An arginine on a loop stands out in this site: in the starting antibody, aromatic rings packed against it while an aspartate paired with its charge. It belongs to the target, a polymorphic toxin type 46 domain-containing protein from an unclassified Acinetobacter, possibly represented here by a single domain.

Target sequence: MIIVPTEIYELIPVGKGAGIVSKATGKVIAKFDDTKQAKKVLENIKVSQEARNASNFDHHKAMDFYIGKVGYSTERARSHVDGIDFNFPVNRTTLKIDEKYVQHIKDGRIGNYFAPVGTPANHLGINPAGRVPITFAPVKETEALKSKAREIVDTWTDPNKPYPAKGDGTQYFVPNKENLKQVK

Starting antibody Fv: VH: QVQLVQSGAEVKKPGSSVKVSCKASGGSISKHGTGWVRQAPGQGLEWVGSVFPLYGLTNYARKFQGRVTITADKSSNIAYMELTSLRFEDTAVYYCARDEGDDDGGGPYPDFTYIDVWGQGTTVTVSS VL: QSALTQPPSASGSPGQSVTISCTGTYNDVGKYQPFSWYQQHAGKVPKLMIFEVSERPSGVPDRFSGSKSGNTASLTVSGLQAEDEADYYCSSWNRRLSAFVFGGGTKLTVL

Structure prediction before any mutation:
């Protein structure tokens, strides 16, 4: 990810109306006969910039977690980050022993991604075919990266029956998954 | 550094069973999986199955389901593979190995699984 | 019944580069399935040379490199040395089979 500096725009008078100018270059990028219209357009630009900056910050935070905290290679970290929906915040958090989580398990292997109990597999970008929900609880407080799963179409489980998984469920990546034990 | 030391060679008759042990040192078998890979004479590598002692879970290659049982004893730090109803084609060197397997791959996440540390191998000969 | 196809042999002279291919099916090499490579000298146990497509374990020389394009993983051995003569196996986790799959192996000969 490359972080791009935020460009600042301002209103200036132009005839009886207004213009939007780049503070960095001095270039007028739009002119309007109606000052109210110019203000609305400027506010939409600022809102879009703030959303992009927040998304870039969350992407950076996720990459720092997978590389710096977990110790993944850049390529492995990028592969995990590509599974996150960056329309939603990413936060480091701590899982508490009084809370329960689910993982949708296939063939006995346990991964590092857990979700709140009741989260369906398809909300996690997962095709439920052949998977069983298993409940876990931390035996001690444990660090996690909280994010929302990306939407995906599973074309590999059955190539003749692609499965659209909705995504946008809450997920927790737990580096020390051994701190969670299966519970009823 | 984790080291895996296996039990000695076995000669078995068809229809019998074999149980191979794999003792870990330099680390706990509770922190990873223990996989079993075999190699028949002059042949390639074939995964048999793995055990994941943290949750007491197993995963067997379809070819061996019903004939193999892979277990781990966390207190002794020993993993076992038992193969029953032995046939002549089960003659092979059986390796235990550290299985760094995760199943994050049901969704958009990668399946970063691999085998890294290998035991010395146990020759199992099935002969009448 | 390997879903990973390797050439049965490869060869090169000392100092040259050799690339060994490993071609999988849709579920073996796809977007979500990384590759590993193992070296096995005659009569010896296998040794992990490459994991996560291109990562080298500590102690593996950087003349061993891995890459992936589409359904094909590649192991490249540059600066070929006599000690590189061995069997090389690719491996990947197969999501459809829920199993590790090994290629049939490539015998690398150093001329």
């Amino acid at each position: 990810m490359i972080i791009v500096p935020t460009e600042i725009y301002e209103l200036i008078p132009v005839g009886k109306g207004a213009g939007i100018v780049s503070k960095a270059t001095g270039k007028v990028i739009a002119k309007f006969d109606d000052t109210k219209q110019a203000k609305k357009v400027l506010e939409n630009i600022k809102v879009s910039q703030e959303a992009r900056n927040a998304s870039n910050f969350d992407h950076h935070k996720a990459m720092d977690f997978y590389i710096g905290k977990v110790g993944y290679s850049t390529e492995r970290a990028r592969s995990h980050v590509d599974g996150i929906d960056f329309n939603f915040p990413v936060n480091r958090t701590t899982l508490k022993i009084d809370e329960k989580y689910v993982q949708h398990i296939k063939d006995g292997r346990i991964g590092n991604y857990f979700a709140p109990v009741g989260t369906p597999a398809n909300h996690l970008g997962i095709n439920p075919a052949g998977r069983v929900p298993i409940t876990f609880a931390p035996v001690k407080e444990t660090e996690a990266l909280k994010s929302k799963a990306r939407e995906i179409v599973d074309t590999w489980t059955d190539p003749n029956k692609p499965y659209p998984a909705k995504g946008d469920g809450t997920q927790y990546f737990v580096p020390n998954k051994e701190n969670l034990k299966q519970v009823k | 550094q984790v080291q895996l030391v296996q039990s000695g060679a076995e000669v078995k008759k068809p229809g019998s069973s074999v149980k191979v042990s794999c003792k870990a040192s330099g680390g706990s078998i509770s922190k990873h999986g223990t996989g079993w890979v075999r190699q028949a004479p002059g042949q390639g590598l074939e995964w048999v199955g793995s055990v994941f002692p943290l949750y007491g879970l197993t995963n067997y290659a379809r070819k061996f389901q019903g004939r193999v049982t892979i277990t781990a004893d966390k207190s002794s730090n020993i993993a076992y593979m038992e193969l029953t109803s032995l046939r002549f084609e089960d003659t092979a060197v059986y390796y235990c190995a550290r299985d760094e397997g995760d199943d994050d791959g049901g969704g958009p996440y990668p399946d970063f699984t691999y085998i890294d540390v290998w035991g010395q191998g146990t020759t199992v000969t099935v002969s009448s | 019944q390997s879903a990973l196809t390797q050439p049965p042999s490869a060869s090169g002279s000392p100092g040259q580069s050799v690339t060994i291919s490993c071609t999988g099916t849709y579920n073996d090499v796809g977007k979500y399935q990384p590759f590993s490579w193992y070296q096995q000298h005659a009569g010896k146990v296998p040794k992990l040379m490459i994991f996560e497509v291109s990562e080298r374990p500590s102690g593996v020389p950087d003349r061993f490199s891995g890459s992936k394009s589409g359904n094909t993983a590649s192991l490249t051995v540059s600066g070929l040395q006599a000690e590189d003569e061995a069997d090389y196996y690719c491996s990947s986790w197969n999501r459809r089979l829920s199993a590790f799959v090994f290629g049939g192996g490539t015998k690398l000969t150093v001329l």

All structures and effects on binding described here were computed, and none was measured in a laboratory. Binder residues carry the prefix VH or VL, unprefixed residues belong to the target, and numbering is sequential along each chain. Each variant was built from and compared with the reference, meaning the best design up to that point.

## Variant 1

In VH Tyr109→Ser/VH Phe112→Ile/VL Ser98→Ala, the CDR-H3 tyrosine had packed against His80, Gly83 and Tyr113 and hydrogen-bonded to Gln171. The phenylalanine had rested on Arg76, and the CDR-L3 serine had bonded to Asp107.

The combination is worth a look because it severely impaired predicted binding. No reliable pose emerged, so blaming the lost rings or the lost hydroxyl would be guesswork. The starting design remained the reference.

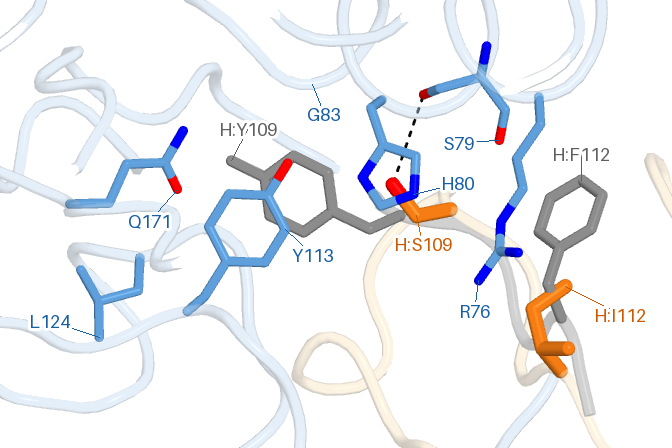
VH Tyr109→Ser/VH Phe112→Ile near target Arg76, His80, Tyr113 and Gln171, with old side chains gray, new ones orange and target residues blue. In every panel, a dashed line is a polar contact in that particular model; the description keeps to bonds found in a majority of the models.

## Variant 2

VH Phe52→Tyr/VH Asp103→Glu/VL Tyr32→Phe altered two neighbours of Arg109, the loop arginine. VH Phe52 and VH Asp103 both lay against it, the aspartate also forming a salt bridge with Arg131. VL Tyr32 had no stable contact.

Carrying these replacements, the binder formed a far weaker predicted interaction than the reference, which was retained. Each change was chemically conservative, yet the complex could not be placed with confidence, leaving the cause open.

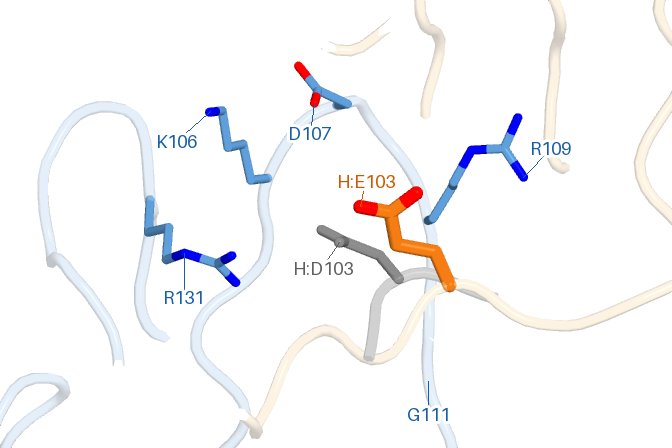
VH Asp103→Glu beside target Arg109 and Arg131.

## Variant 3

VH Asp99→Glu/VL Ser98→His changed the aspartate salt-bridged to Arg109 and the serine bonded to Asp107.

The thing to know about this pair is that it weakened the modelled interaction, and it was dropped. The histidine kept the bond to Asp107 and reached Lys106, but the glutamate made no lasting contact. Pairing with Arg109 probably depends on side-chain length as well as charge.

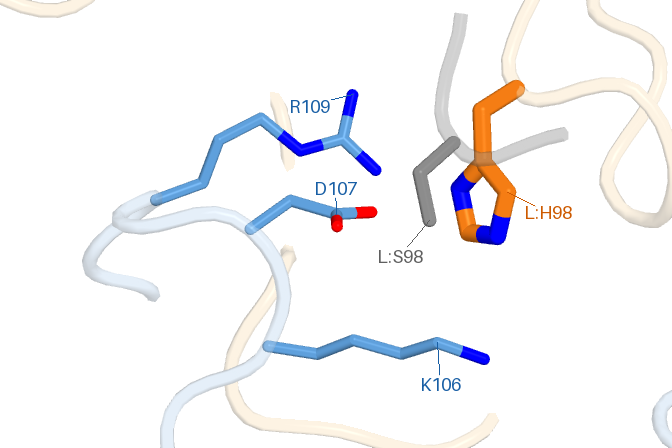
VL Ser98→His with target Lys106, Asp107 and Arg109.

## Variant 4

VH Asn59→Leu/VH Asp103→Glu replaced a CDR-H2 asparagine lying against Asp107 and again lengthened the partner of Arg131.

According to the prediction, this made the binder much worse at holding the target, with no trustworthy pose, so the reference stood. The glutamate shared with variant 2 is suspect, although leucine beside a charged aspartate could also be costly.

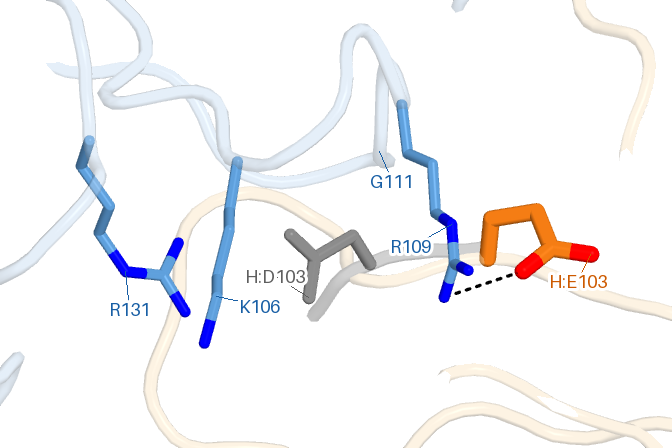
VH Asp103→Glu among target Lys106, Arg109 and Arg131.

## Variant 5

VH Gly107→Ser/VL Tyr32→Pro/VL Phe100→Leu involved marginal positions. The glycine grazed Ile126, Ile152 and Trp156, the phenylalanine grazed Arg109, and the tyrosine had no regular partner.

Where these replacements were made, predicted affinity slipped, and none was kept. The serine only brushed Gly125 and Trp156, while proline and leucine stayed clear of the target. These contacts explain little; altered loop shapes are one possibility.

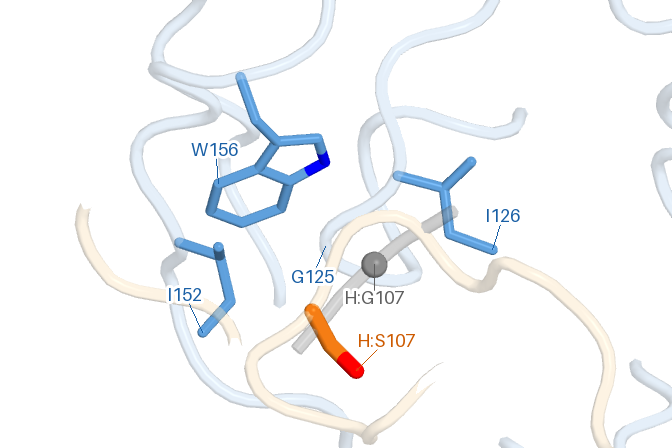
VH Gly107→Ser near target Gly125, Ile126, Ile152 and Trp156.

## Variant 6

In VH Tyr55→Phe/VH Pro110→Gly, the CDR-H2 tyrosine had packed on Ile110 and Phe136 and hydrogen-bonded to the backbone of Lys177 and Leu180. The CDR-H3 proline had rested on Ser79.

For this variant, predicted affinity improved, and it became the reference. Phenylalanine kept the hydrophobic packing, suggesting that the hydroxyl was dispensable. Glycine, which unlike proline has a backbone NH, formed a main-chain hydrogen bond to Ser79, and VL Tyr32 now met Arg78. Either replacement could account for the gain.

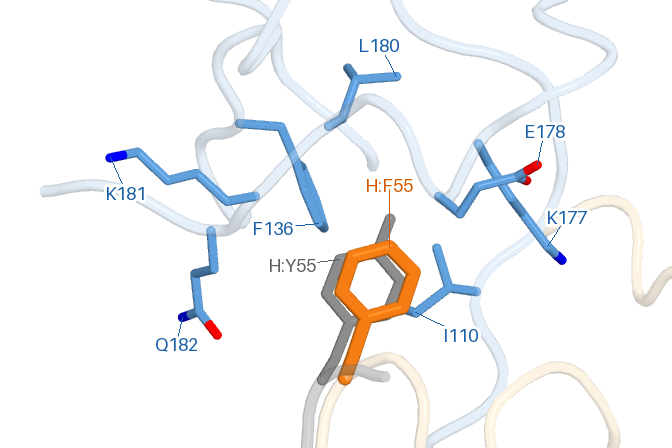
VH Tyr55→Phe with target Ile110, Phe136, Lys177 and Leu180.

## Variant 7

VH Gly105→Gln/VL Val29→Glu replaced a CDR-H3 glycine that skimmed Arg131 and a CDR-L1 valine packed against Trp156.

The pair deserves attention because it impaired predicted binding despite making new bonds, and it was discarded. Glutamine bonded to the backbone of Asn112 and Tyr113, and the glutamate's backbone to Thr155. However, VH Gly110 lost Ser79, and VL Tyr32 lost Arg78 and Asp82. Those losses along the target helix may have outweighed the additions.

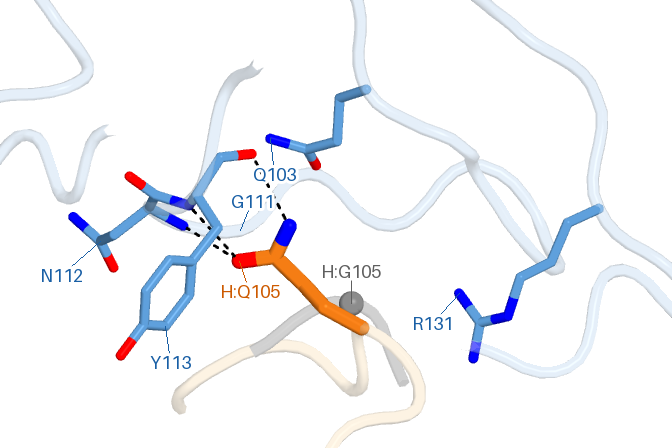
VH Gly105→Gln beside target Gln103, Gly111, Asn112 and Tyr113.

## Variant 8

In VH Ser30→Asn/VH Asp104→Gly/VH Pro108→Gly, the CDR-H1 serine had no stable partner. The aspartate by now only brushed Gly111, and the proline packed against Gly83 and Ile152.

With these replacements, the binder's predicted interaction was stronger than that of the reference, and all three were carried forward. VH Gly104 bonded backbone to backbone with Asn112 and Tyr113, and VH Asp103 gained a hydrogen bond to His80. VH Gly108 touched only lightly, and VH Asn30 made no steady contact. A more pliable CDR-H3 plausibly brought its main chain closer to the target.

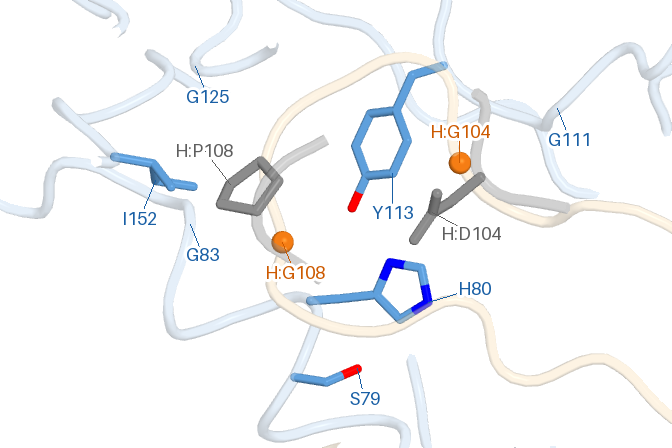
VH Pro108→Gly/VH Asp104→Gly near target His80, Gly83, Gly111, Tyr113 and Ile152.

## Variant 9

VH Phe52→Tyr/VH Gly104→Ser/VL Asp28→Ile changed the ring on Arg109, the glycine bonded to Asn112 and Tyr113, and an aspartate at the edge of Trp156.

The point to remember is that this set greatly weakened the modelled interaction and was not adopted. Tyrosine added a hydrogen bond to Arg109, but VH Asn59 lost its hold on that arginine. Serine gave up the backbone pairing, and isoleucine found no partner. Even a small side chain may obstruct the close approach at VH 104.

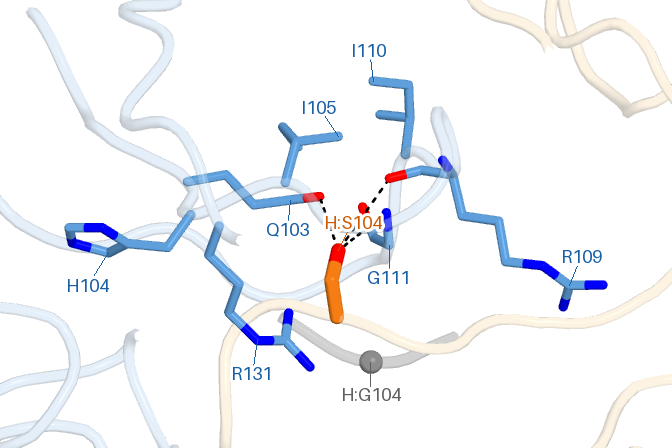
VH Gly104→Ser near target Gln103, Arg109, Gly111 and Arg131.

## Variant 10

In VH Phe55→Met/VH Asp103→Thr/VL Arg95→His, the phenylalanine had covered Ile110 and Phe136. The aspartate had bonded to Tyr72 and His80 and salt-bridged Arg76. The CDR-L3 arginine had rested on Trp156, its backbone bonded to Lys106.

The prediction made this binder much worse at holding the target, so the reference stayed. The pose shifted: methionine lay against Gly108, threonine turned to Lys106, Arg109 and Arg131, and histidine barely made contact. Giving up both a hydrophobic anchor and a charged one probably unseated the binder.

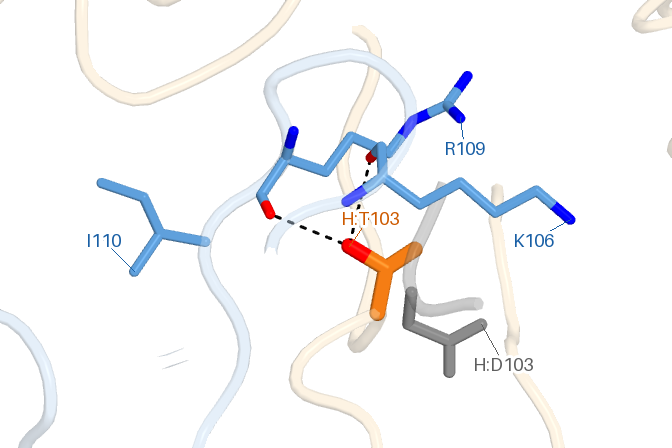
VH Asp103→Thr with target Lys106, Arg109 and Ile110, the old binder laid onto the new pose.

## Variant 11

VH Gly106→Gln/VL Tyr32→Phe replaced a glycine lightly touching Tyr113, Leu124, Ile126 and Gln171. The CDR-L1 tyrosine now lay along Glu75, Arg78, Ser79 and Asp82, hydrogen-bonded to the last.

Where this pair was introduced, predicted affinity fell steeply, and it was set aside. Glutamine bonded to Tyr113, Gln171 and the Gly83 backbone, but phenylalanine barely reached the helix, and VH Asn59 released Arg109. The missing hydroxyl, added bulk in CDR-H3, or both may be responsible.

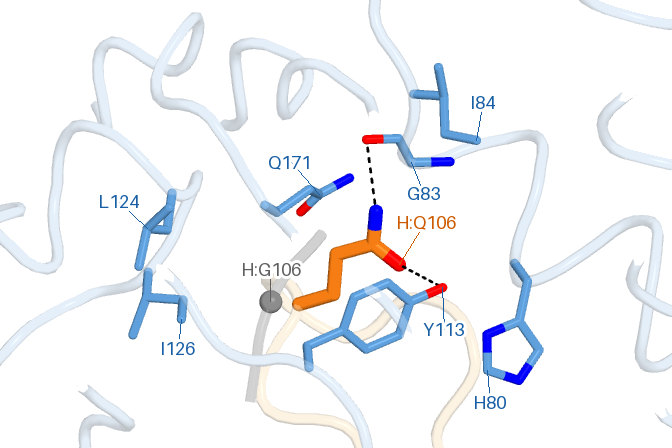
VH Gly106→Gln among target Gly83, Tyr113, Leu124 and Gln171.

## Variant 12

In VH Leu57→Ile/VH Tyr109→Gln/VL Arg96→Gly, the leucine had packed on Gly108 and Ile110. The tyrosine had touched Asp82, Arg150 and Ile152, bonding to Arg150 and, backbone to backbone, to Ser79. The arginine had skimmed Lys106, Trp156 and Thr157.

For this variant, computed affinity declined sharply, leaving the reference unchanged. Isoleucine kept the same partners and glycine still brushed Trp156, but glutamine only grazed Ser79. Losing the backbone bond there may have contributed.

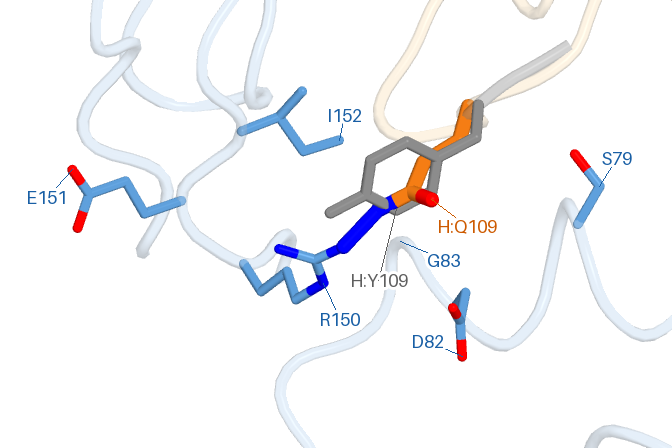
VH Tyr109→Gln near target Ser79, Asp82, Arg150 and Ile152.

## Variant 13

VH Phe112→Tyr/VL Tyr32→Phe added a hydroxyl to one ring and removed it from another. The phenylalanine had packed on Glu75, Arg76 and Ser79, and the tyrosine had lain along the same helix, bonded to Asp82.

This exchange merits a look because it badly impaired predicted binding, and it was not kept. VH Tyr112 retained only Arg76, while VL Phe32 lost Arg78 and Asp82. The helix seems to suit a hydroxyl beside Asp82 and a plain ring beside Arg76.

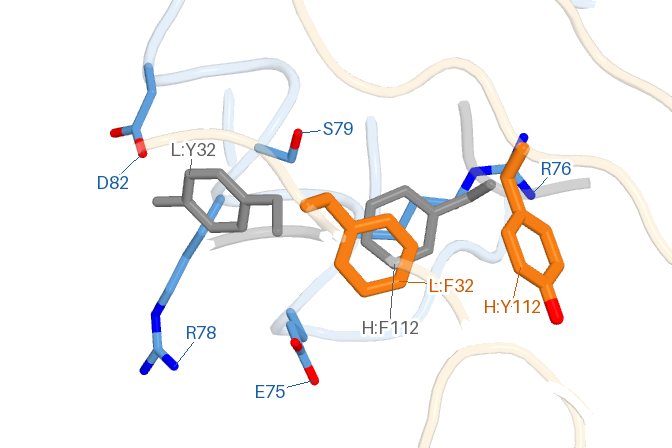
VL Tyr32→Phe/VH Phe112→Tyr along target Glu75, Arg76, Arg78, Ser79 and Asp82.

## Variant 14

VH Leu57→Met/VH Tyr109→Gly revisited the leucine on Gly108 and Ile110, and the tyrosine that touched Asp82, Arg150 and Ile152 while pairing with the Ser79 backbone.

Carrying both, the binder formed a stronger predicted interaction and became the reference. Methionine kept leucine's partners, and glycine preserved the Ser79 bond. VH Phe55 also reached Lys177, and VH Asp102 bonded to the Gly111 backbone. In this loop, the main chain at VH 109 apparently mattered more than the ring, though methionine may share the credit.

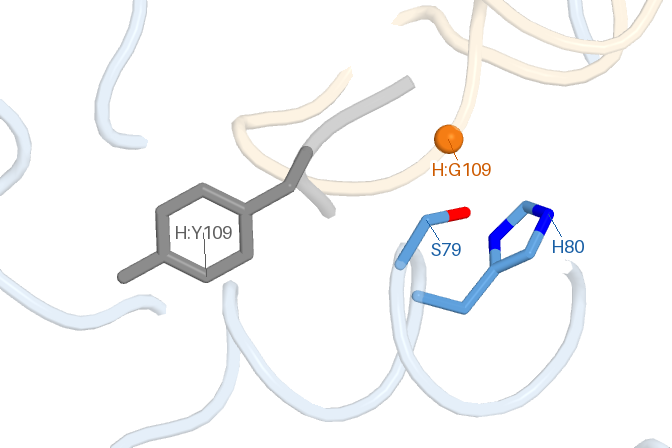
VH Tyr109→Gly beside target Ser79 and His80, the old binder laid onto the new pose.

## Variant 15

VH Thr58→Ala/VL Pro34→Phe changed a threonine at the fringe of Asp107 and Gly108, and a CDR-L1 proline with no stable target contact.

The thing to note is that the pair greatly weakened the modelled interaction, so the reference stood. Alanine touched as lightly as threonine had. The new ring packed on Glu75 and Arg76, while VH Phe112 lost Glu75, suggesting competition for an occupied surface.

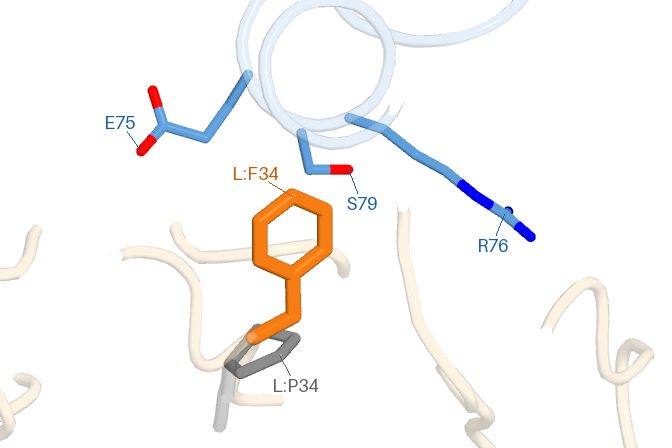
VL Pro34→Phe with target Glu75, Arg76 and Ser79.

## Variant 16

In VH Phe112→Tyr/VH Thr113→Ser/VH Tyr114→Val, the phenylalanine had covered Glu75, Arg76 and Ser79. The threonine had grazed Arg109, and the tyrosine had no steady partner.

According to the prediction, the binder became far worse at holding the target, and these replacements were dropped. Serine and valine changed little in their own contacts, but VH Tyr112 again kept only Arg76. The repeat of variant 13's pattern points to the added hydroxyl, although it was never tested alone.

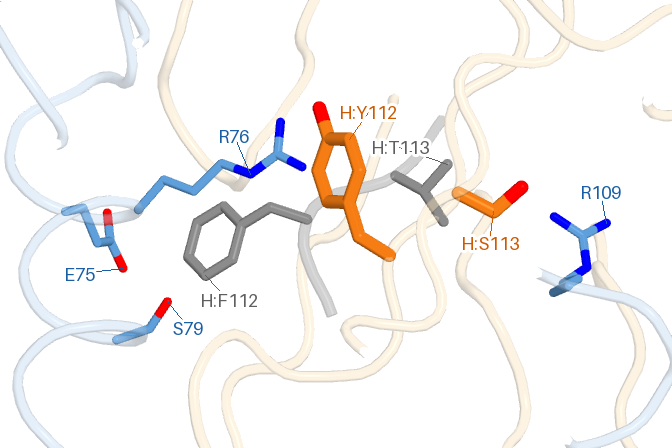
VH Phe112→Tyr/VH Thr113→Ser near target Glu75, Arg76, Ser79 and Arg109.

## What the target wants

The best design was variant 14, with a confidently modelled interface and far better predicted binding than the start. It carried VH Ser30→Asn/Tyr55→Phe/Leu57→Met/Asp104→Gly/Pro108→Gly/Tyr109→Gly/Pro110→Gly, with VL unchanged.

Final sequences: VH: QVQLVQSGAEVKKPGSSVKVSCKASGGSINKHGTGWVRQAPGQGLEWVGSVFPLFGMTNYARKFQGRVTITADKSSNIAYMELTSLRFEDTAVYYCARDEGDDGGGGGGGDFTYIDVWGQGTTVTVSS VL: QSALTQPPSASGSPGQSVTISCTGTYNDVGKYQPFSWYQQHAGKVPKLMIFEVSERPSGVPDRFSGSKSGNTASLTVSGLQAEDEADYYCSSWNRRLSAFVFGGGTKLTVL

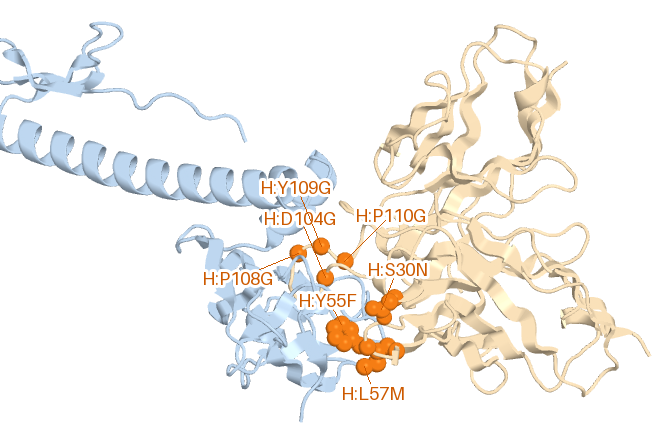
The whole final complex, with the target pale blue, the binder pale orange and side chains that differ from the start as orange spheres.

Around Arg109, the predictions favored the rings of VH Phe52 and VL Trp93, the short acid VH Asp99 and the amide of VH Asn59, with VL Ser98 bonding to nearby Asp107. At Ile110 and Phe136, they favored the hydrophobic ring of VH Phe55, flanked by VH Met57 on Ile110.

Along the helix from Glu75 to Gly83, they favored acids for Arg76 (VH Asp103 and VL Glu52), a plain ring at VH 112, and a tyrosine at VL 32 to bond with Asp82. Between these anchors they favored a glycine-rich CDR-H3, with VH 104, 107 and 109 pairing with the target's backbone at Asn112 and Tyr113, Leu124 and Ser79, respectively.

Since replacements always came in groups, the cautions are inferences. The predictions argue against lengthening the aspartates at VH 99 and 103, adding hydroxyls to the rings at VH 52 and 112, putting side chains on VH 104 to 107, or crowding the helix from VL 34. New contacts often came with weaker predicted binding when established ones were lost elsewhere.